A lone lysine stood out at the binding site on the head decoration protein from Acinetobacter. It was the only positively charged side chain in a patch of mostly strands and loops, rich in serine, alanine and valine.

The target sequence was: MVQTVTDSHSAVTDVIAWEVEGNHRPSRKNVTIAASQSLVNGQVIAFDGSGNVIKFSVQATNAAAGIYIGDPVVTGSGQTAQGVVIARDARFAEGKLAYASGVTAGEKTNAVTALAALNILPVRSA

The starting design, a 74-residue minibinder, was: SSSDEKNRKMIEEMKELVKENQNFDPKLKKKLIEFLDKLLKSGKIPKEDVLREIEKKVEDPDARQMLTLYVKQN

Co-folded model of the target and the binder:
Amino acid sequence: MVQTVTDSHSAVTDVIAWEVEGNHRPSRKNVTIAASQSLVNGQVIAFDGSGNVIKFSVQATNAAAGIYIGDPVVTGSGQTAQGVVIARDARFAEGKLAYASGVTAGEKTNAVTALAALNILPVRSA
Amino acid sequence: SSSDEKNRKMIEEMKELVKENQNFDPKLKKKLIEFLDKLLKSGKIPKEDVLREIEKKVEDPDARQMLTLYVKQN
């Protein structure tokens, strides 16, 4: 596995068990993180109406759309940041995803179903 | 003085962060705003005091994480 110099690659193996190989990183998407967000490695995310990343949560009605990878990040009021998410064609370690507070087991199941539609599927963590 | 003013501004910015956040429910937002206002009133303004109060009094793990990261970033 070839590691690039970006910080996002150093976090991948904690959560992402497998992704499509290639120099262009086919499973990954460069994203803009919306203002006033806090994300950690493995955070389940959604896109807001502007296409910016927010934490998947019960208050945000947007479907789960990917997994944030990288160092913990916080964005200020009116401030965005750049980041990387797994957006398709990957495998994640079961039990290693981060969810917003208050996300129920049923909502986690819905999130996993939505990720599965993007070919982002759980594998058993060893 | 100048350090106190900077830190008070940081706490006011944290209130805006809480208000703008798309993930916290209204009850949590109200509690967080009350917590931040108490910090301003009590004079617990130095970053170390703010971090200690967040760890002790902010029960929601997401809120605790966000506020802690923000303080450390600023």

All structures and effects described here came from computational models and were not tested by experiment. Each variant carried one mutation in the binder and was compared with the template, meaning the best design up to that point.

## Variant 1: N23->G

N23, in a binder loop, hydrogen-bonded to target Q37, S57 and the backbone of K55, and rested against K55 and S57. With glycine, predicted affinity fell steeply. G23 only grazed target S57 and Q59, and binder E20 lost its packing on target S36. Removing the amide probably dismantled a polar anchor, and glycine may also have loosened the loop.

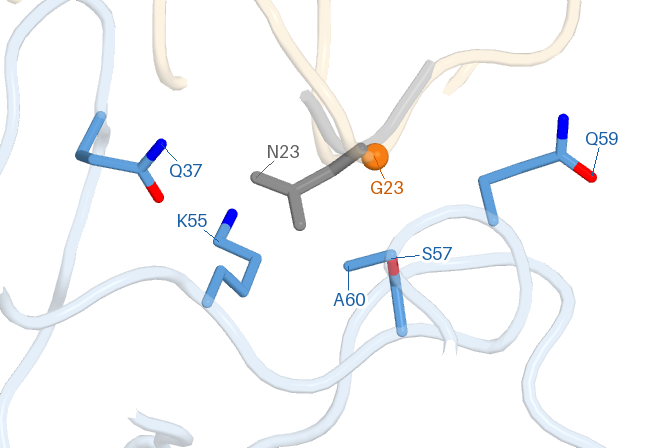
N23->G is shown with the old side chain in gray, the new residue in orange, and target Q37, K55, S57 and Q59 in blue. In every panel, a dashed line is a polar contact in that particular model; the text follows the consensus of the predictions, so the two can differ.

## Variant 2: F24->V

The next loop residue, F24, merely brushed target Q59. The calculation disfavored valine. V24 made the same faint contact, while binder D62 lost a hydrogen bond to target S101. The contacts at position 24 did not explain the result.

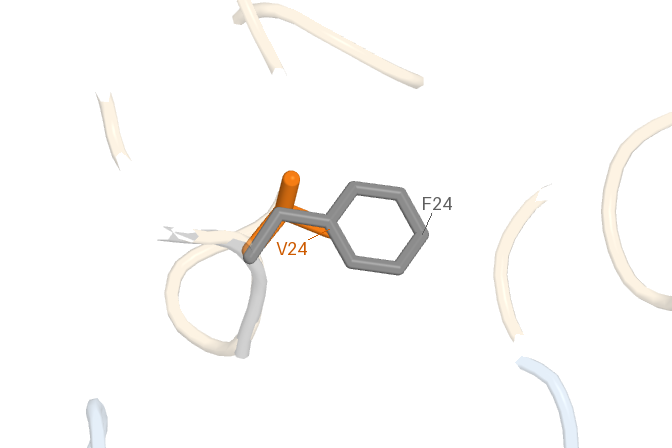
F24->V is shown with no target residue close enough to draw.

## Variant 3: D62->N

D62, in binder helix 4, formed a salt bridge with target K55, lay against A100 and S101, and hydrogen-bonded to both the side chain and backbone of S101. Asparagine came out far behind in the prediction, and the binder could not be placed reliably. Asparagine is about the size of aspartate but neutral, so the lost charge was the likely cause.

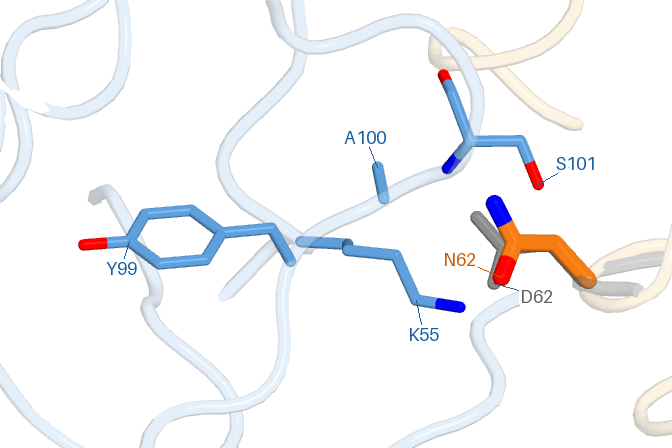
D62->N is overlaid on the template's pose beside target K55, A100 and S101.

## Variant 4: D62->W

Tryptophan next replaced the aspartate that linked target K55 and S101. Predicted affinity dropped sharply, and no dependable model of the complex emerged. An indole cannot form the salt bridge, and its bulk may have fitted poorly against the target loop.

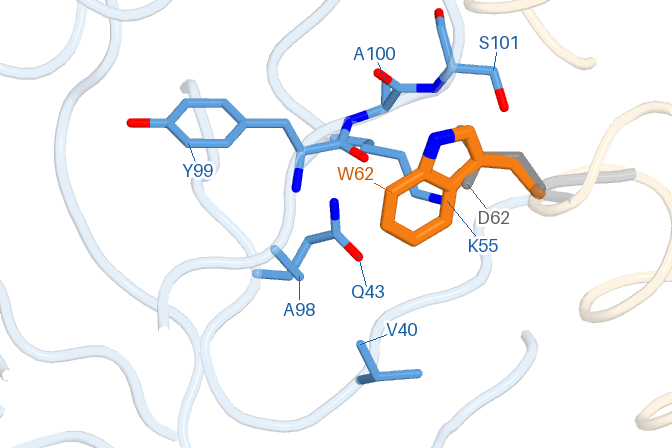
D62->W is overlaid on the template's pose among target V40, K55, Y99 and S101.

## Variant 5: D62->Q

Glutamine put a longer, neutral side chain where D62 had met target K55, A100 and S101. It was strongly disfavored by the calculation. The binding geometry was left uncertain, but the result suggested that hydrogen-bonding ability alone could not replace the short carboxylate.

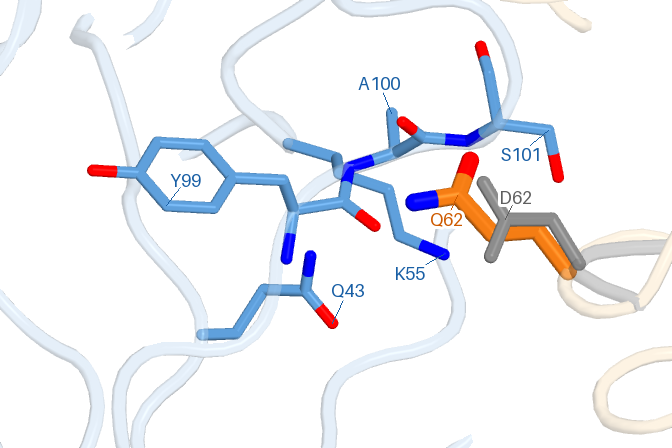
D62->Q is overlaid on the template's pose near target Q43, K55 and S101.

## Variant 6: N21->Q

Binder loop residue N21 hydrogen-bonded to the backbone of target S36. Glutamine came out behind in the prediction. Q21 kept that bond, but the binder shifted: its L17 left target G76, its E20 lost the bond to the target G78 backbone, and its N23 lost the bond to target Q37. Accommodating the extra methylene apparently cost the neighbors their contacts.

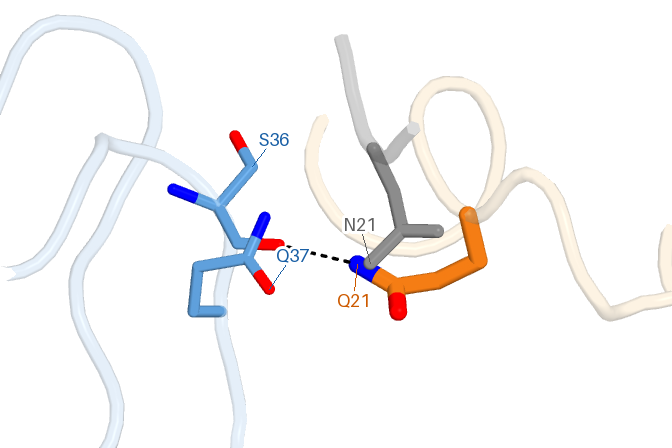
N21->Q is shown with target S36 and Q37.

## Variant 7: Q65->V

Q65, in binder helix 4, hydrogen-bonded to target S38 and leaned on V40. Predicted affinity was essentially unchanged with valine, and the template was retained. V65 lacked the hydrogen bond and scarcely reached target V40, which suggested that these contacts contributed little net benefit.

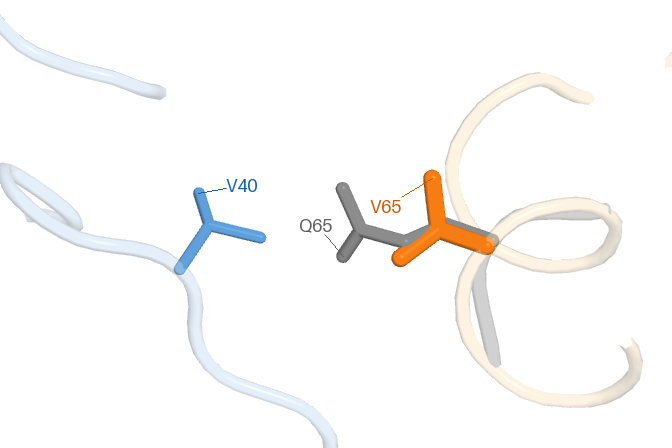
Q65->V is shown near target V40, with the old binder overlaid on the new pose.

## Variant 8: N23->E

Glutamate replaced the binder asparagine that bonded to target Q37, S57 and the K55 backbone. The calculation disfavored it heavily and gave no trustworthy placement. Glutamate is longer and, like glycine, has no side-chain hydrogen-bond donor, so it probably could not sustain the amide's network.

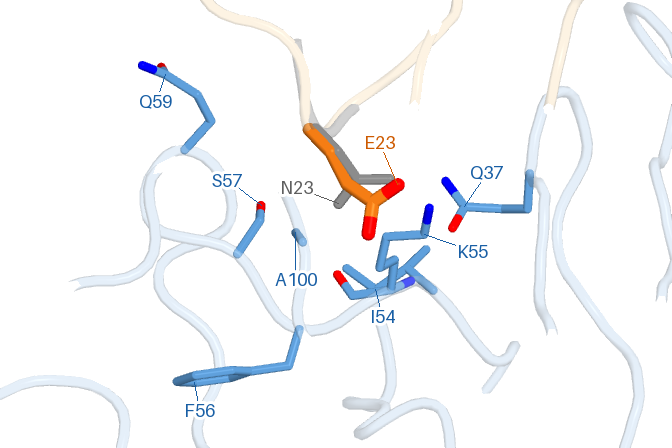
N23->E is overlaid on the template's pose with target Q37, K55 and S57.

## Variant 9: I45->V

I45 sat in a binder loop with no persistent target contact. Predicted affinity rose with valine, and this variant became the template. V45 made no lasting contact either, so the interface offered no explanation, although an effect on the binder's own fold was possible.

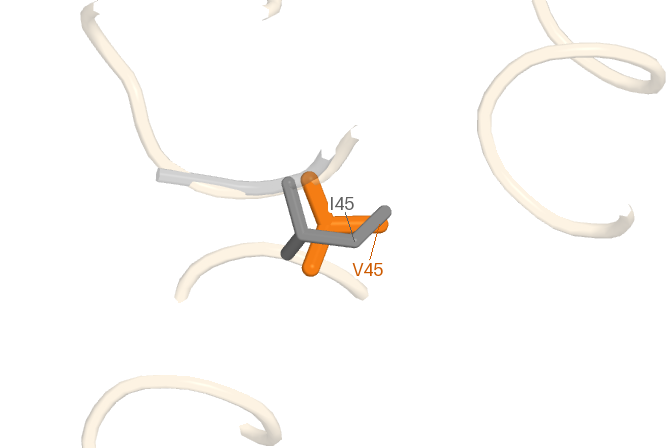
I45->V is shown with no target residue within drawing distance.

## Variant 10: D62->F

Phenylalanine took the place of binder D62, the partner of target K55 and S101. This variant finished far behind in the prediction, without a credible bound arrangement. A nonpolar ring offers neither charge pairing nor conventional hydrogen bonds, which likely accounted for the loss.

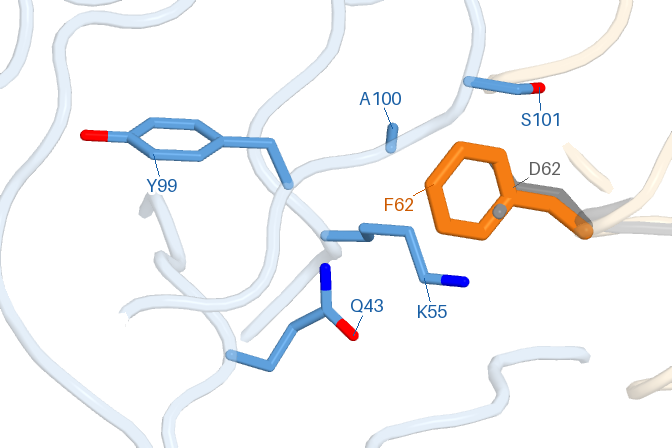
D62->F is overlaid on the template's pose beside target K55, Y99 and S101.

## Variant 11: N21->D

Binder N21, bonded to the target S36 backbone, was exchanged for its acidic counterpart. Predicted affinity fell by a wide margin. D21 held no stable contact, binder E20 lost its bond to the target G78 backbone, and binder N23 lost those to target Q37 and the K55 backbone. Together with the glutamine result, this suggested that the position needed both a hydrogen-bond donor and a short reach.

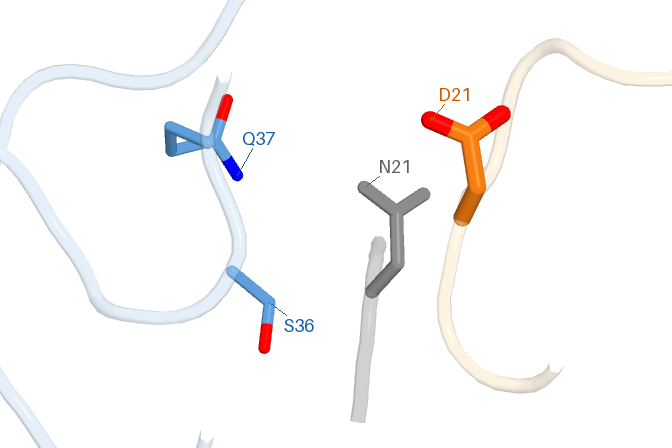
N21->D is shown with target S36 and Q37.

## Variant 12: Q73->K

Q73, in helix 4 near the binder's C-terminus, lay against target V74. Lysine was favored by the calculation and joined V45 in the template. K73 preserved the packing and added a hydrogen bond to the target V74 backbone. Its methylene chain probably covered the valine while carrying the amino group within reach of the carbonyl.

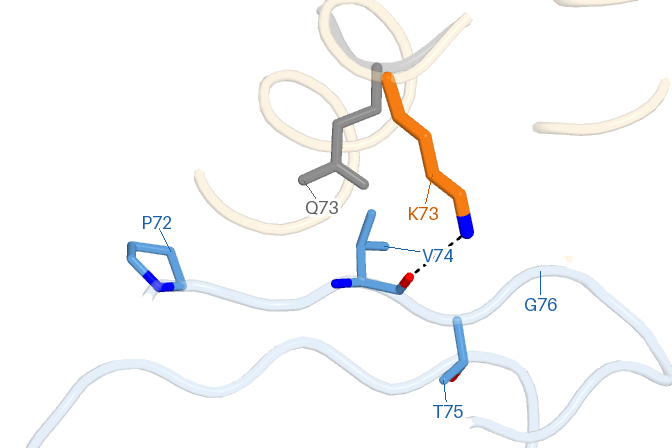
Q73->K is shown with target P72, V74, T75 and G76.

## Variant 13: K73->T

Threonine then replaced the new lysine, which touched target V74 and bonded to its backbone. Predicted affinity fell, so K73 stayed. T73 hardly reached target V74, although binder P61 gained contact with target S101. Threonine was likely too short for either of the lysine's roles.

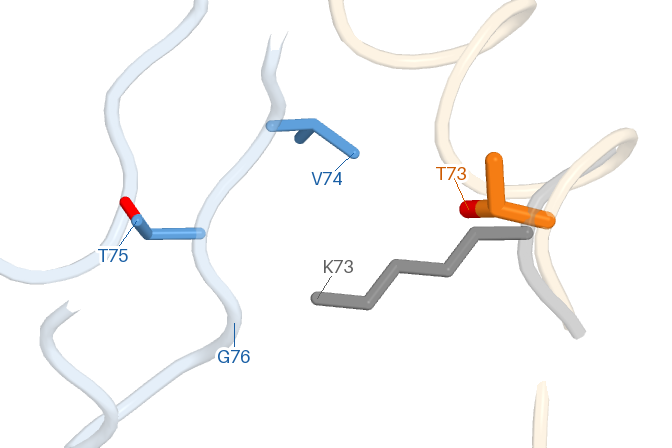
K73->T is shown with target V74, T75 and G76.

## Variant 14: F24->S

Binder F24, in glancing contact with target Q59, was changed to serine. The variant came out about level in the prediction and was not kept. S24 still skimmed target Q59, binder N23 gained packing on target K55, and binder L17 lost it on target G76 and S77. The aromatic ring thus seemed dispensable. Valine's earlier penalty may have reflected how a beta-branched residue suited the loop, though the templates differed.

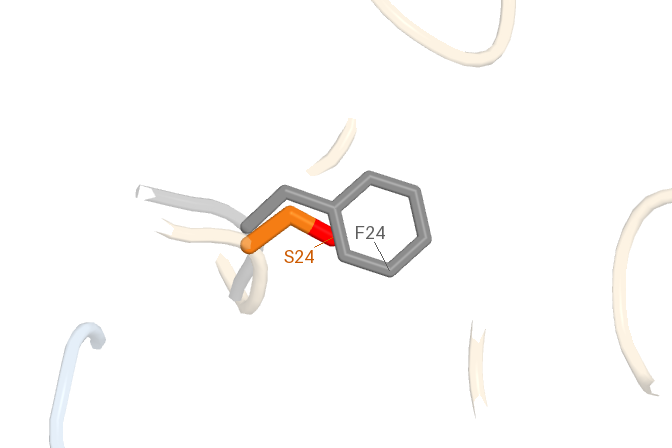
F24->S is shown with no target residue near enough to include.

## Variant 15: D62->E

Glutamate kept the charge of binder D62, which paired with target K55 and bonded to S101, while adding one methylene. Predicted affinity plunged, and the model settled on no reliable pose. Charge alone was evidently insufficient. Taken together, the substitutions here suggested that engaging both target residues required a carboxylate at aspartate's length.

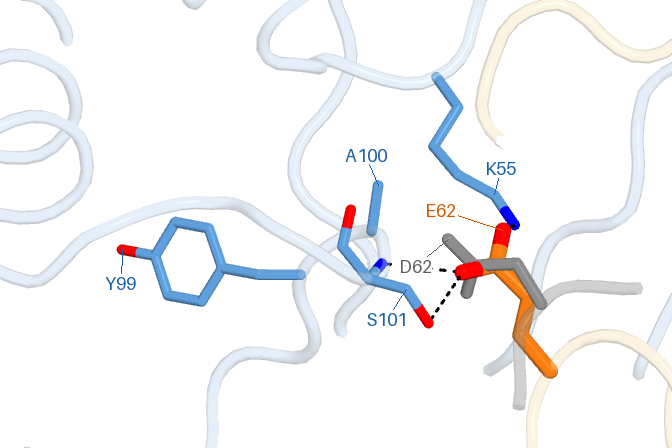
D62->E is shown with target K55, Y99, A100 and S101.

## Variant 16: L17->M

L17, in binder helix 1, nestled against target S36, G76 and S77. Methionine came out ahead in the prediction and was carried forward with V45 and K73. M17 touched the same residues, while binder P61, D62 and M66 gained packing on target S101, K55 and S36, respectively. The flexible, unbranched chain may have let the whole interface seat more closely.

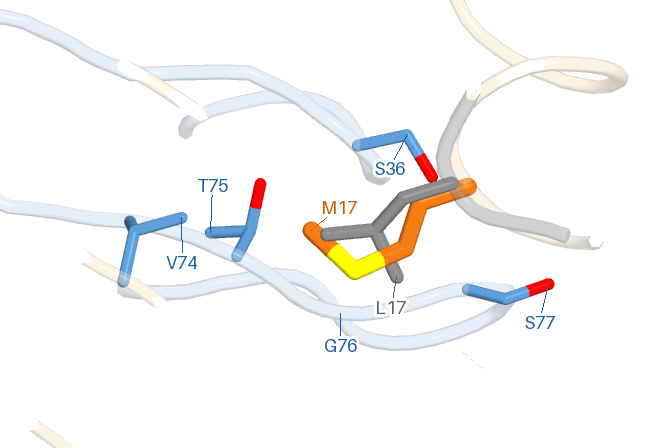
L17->M is shown with target S36, G76 and S77.

## Variant 17: Y70->T

Y70, in binder helix 4, rested on target V74. The calculation neither favored nor disfavored threonine, and the template kept tyrosine. T70 only just met target V74, and binder M66 lost its packing on target S36, so neither contact appeared essential.

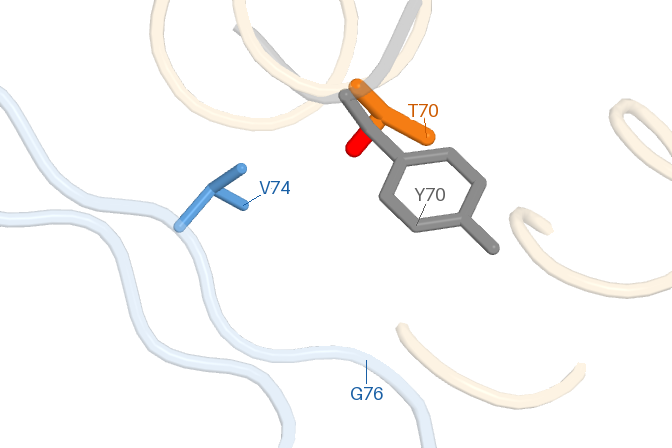
Y70->T is shown with target V74 and G76.

## Variant 18: M17->N

Asparagine replaced the binder methionine lying across target S36, G76 and S77. Predicted affinity fell. N17 hydrogen-bonded to target S36 and the S77 backbone and still touched G76, but binder M66 no longer packed against target S36. The new bonds probably failed to repay the lost packing and the cost of stripping water from an amide.

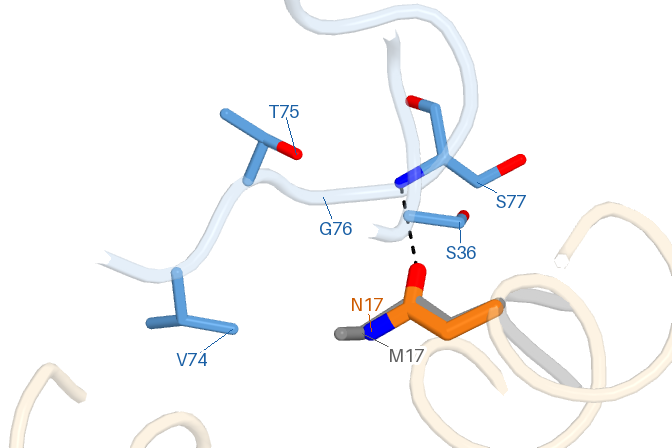
M17->N is shown with target S36, G76 and S77.

## The final design and what the site favored

The best design combined L17->M + I45->V + Q73->K. It came out far ahead of the start in the prediction, with a confidently modelled interface.

Its sequence was: SSSDEKNRKMIEEMKEMVKENQNFDPKLKKKLIEFLDKLLKSGKVPKEDVLREIEKKVEDPDARQMLTLYVKKN

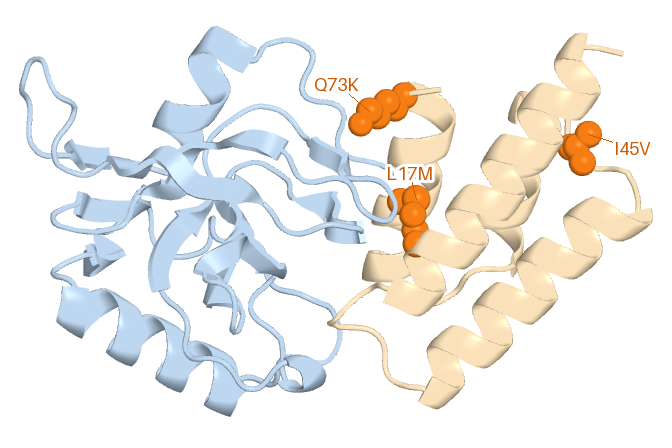
The whole final complex is shown with the target in pale blue, the binder in pale orange, and the side chains that differ from the start as orange spheres.

Above all, the predictions favored short, precisely placed polar side chains on the binder: aspartate at 62 for target K55 and S101, asparagine at 23 for target Q37, S57 and the K55 backbone, and asparagine at 21 for the target S36 backbone. Around these anchors they favored longer, flexible residues, with methionine at 17 against target S36, G76 and S77, and lysine at 73 reaching target V74. Valine at 45 was also preferred, for reasons the contacts did not reveal.

Binder positions 65 and 70 tolerated the smaller residues tried, and 24 accepted serine but not valine. By the same calculations, the changes to avoid were a short polar residue at 17 or 73 and, most of all, an altered length or charge at 21, 23 or 62, however conservative the swap looked.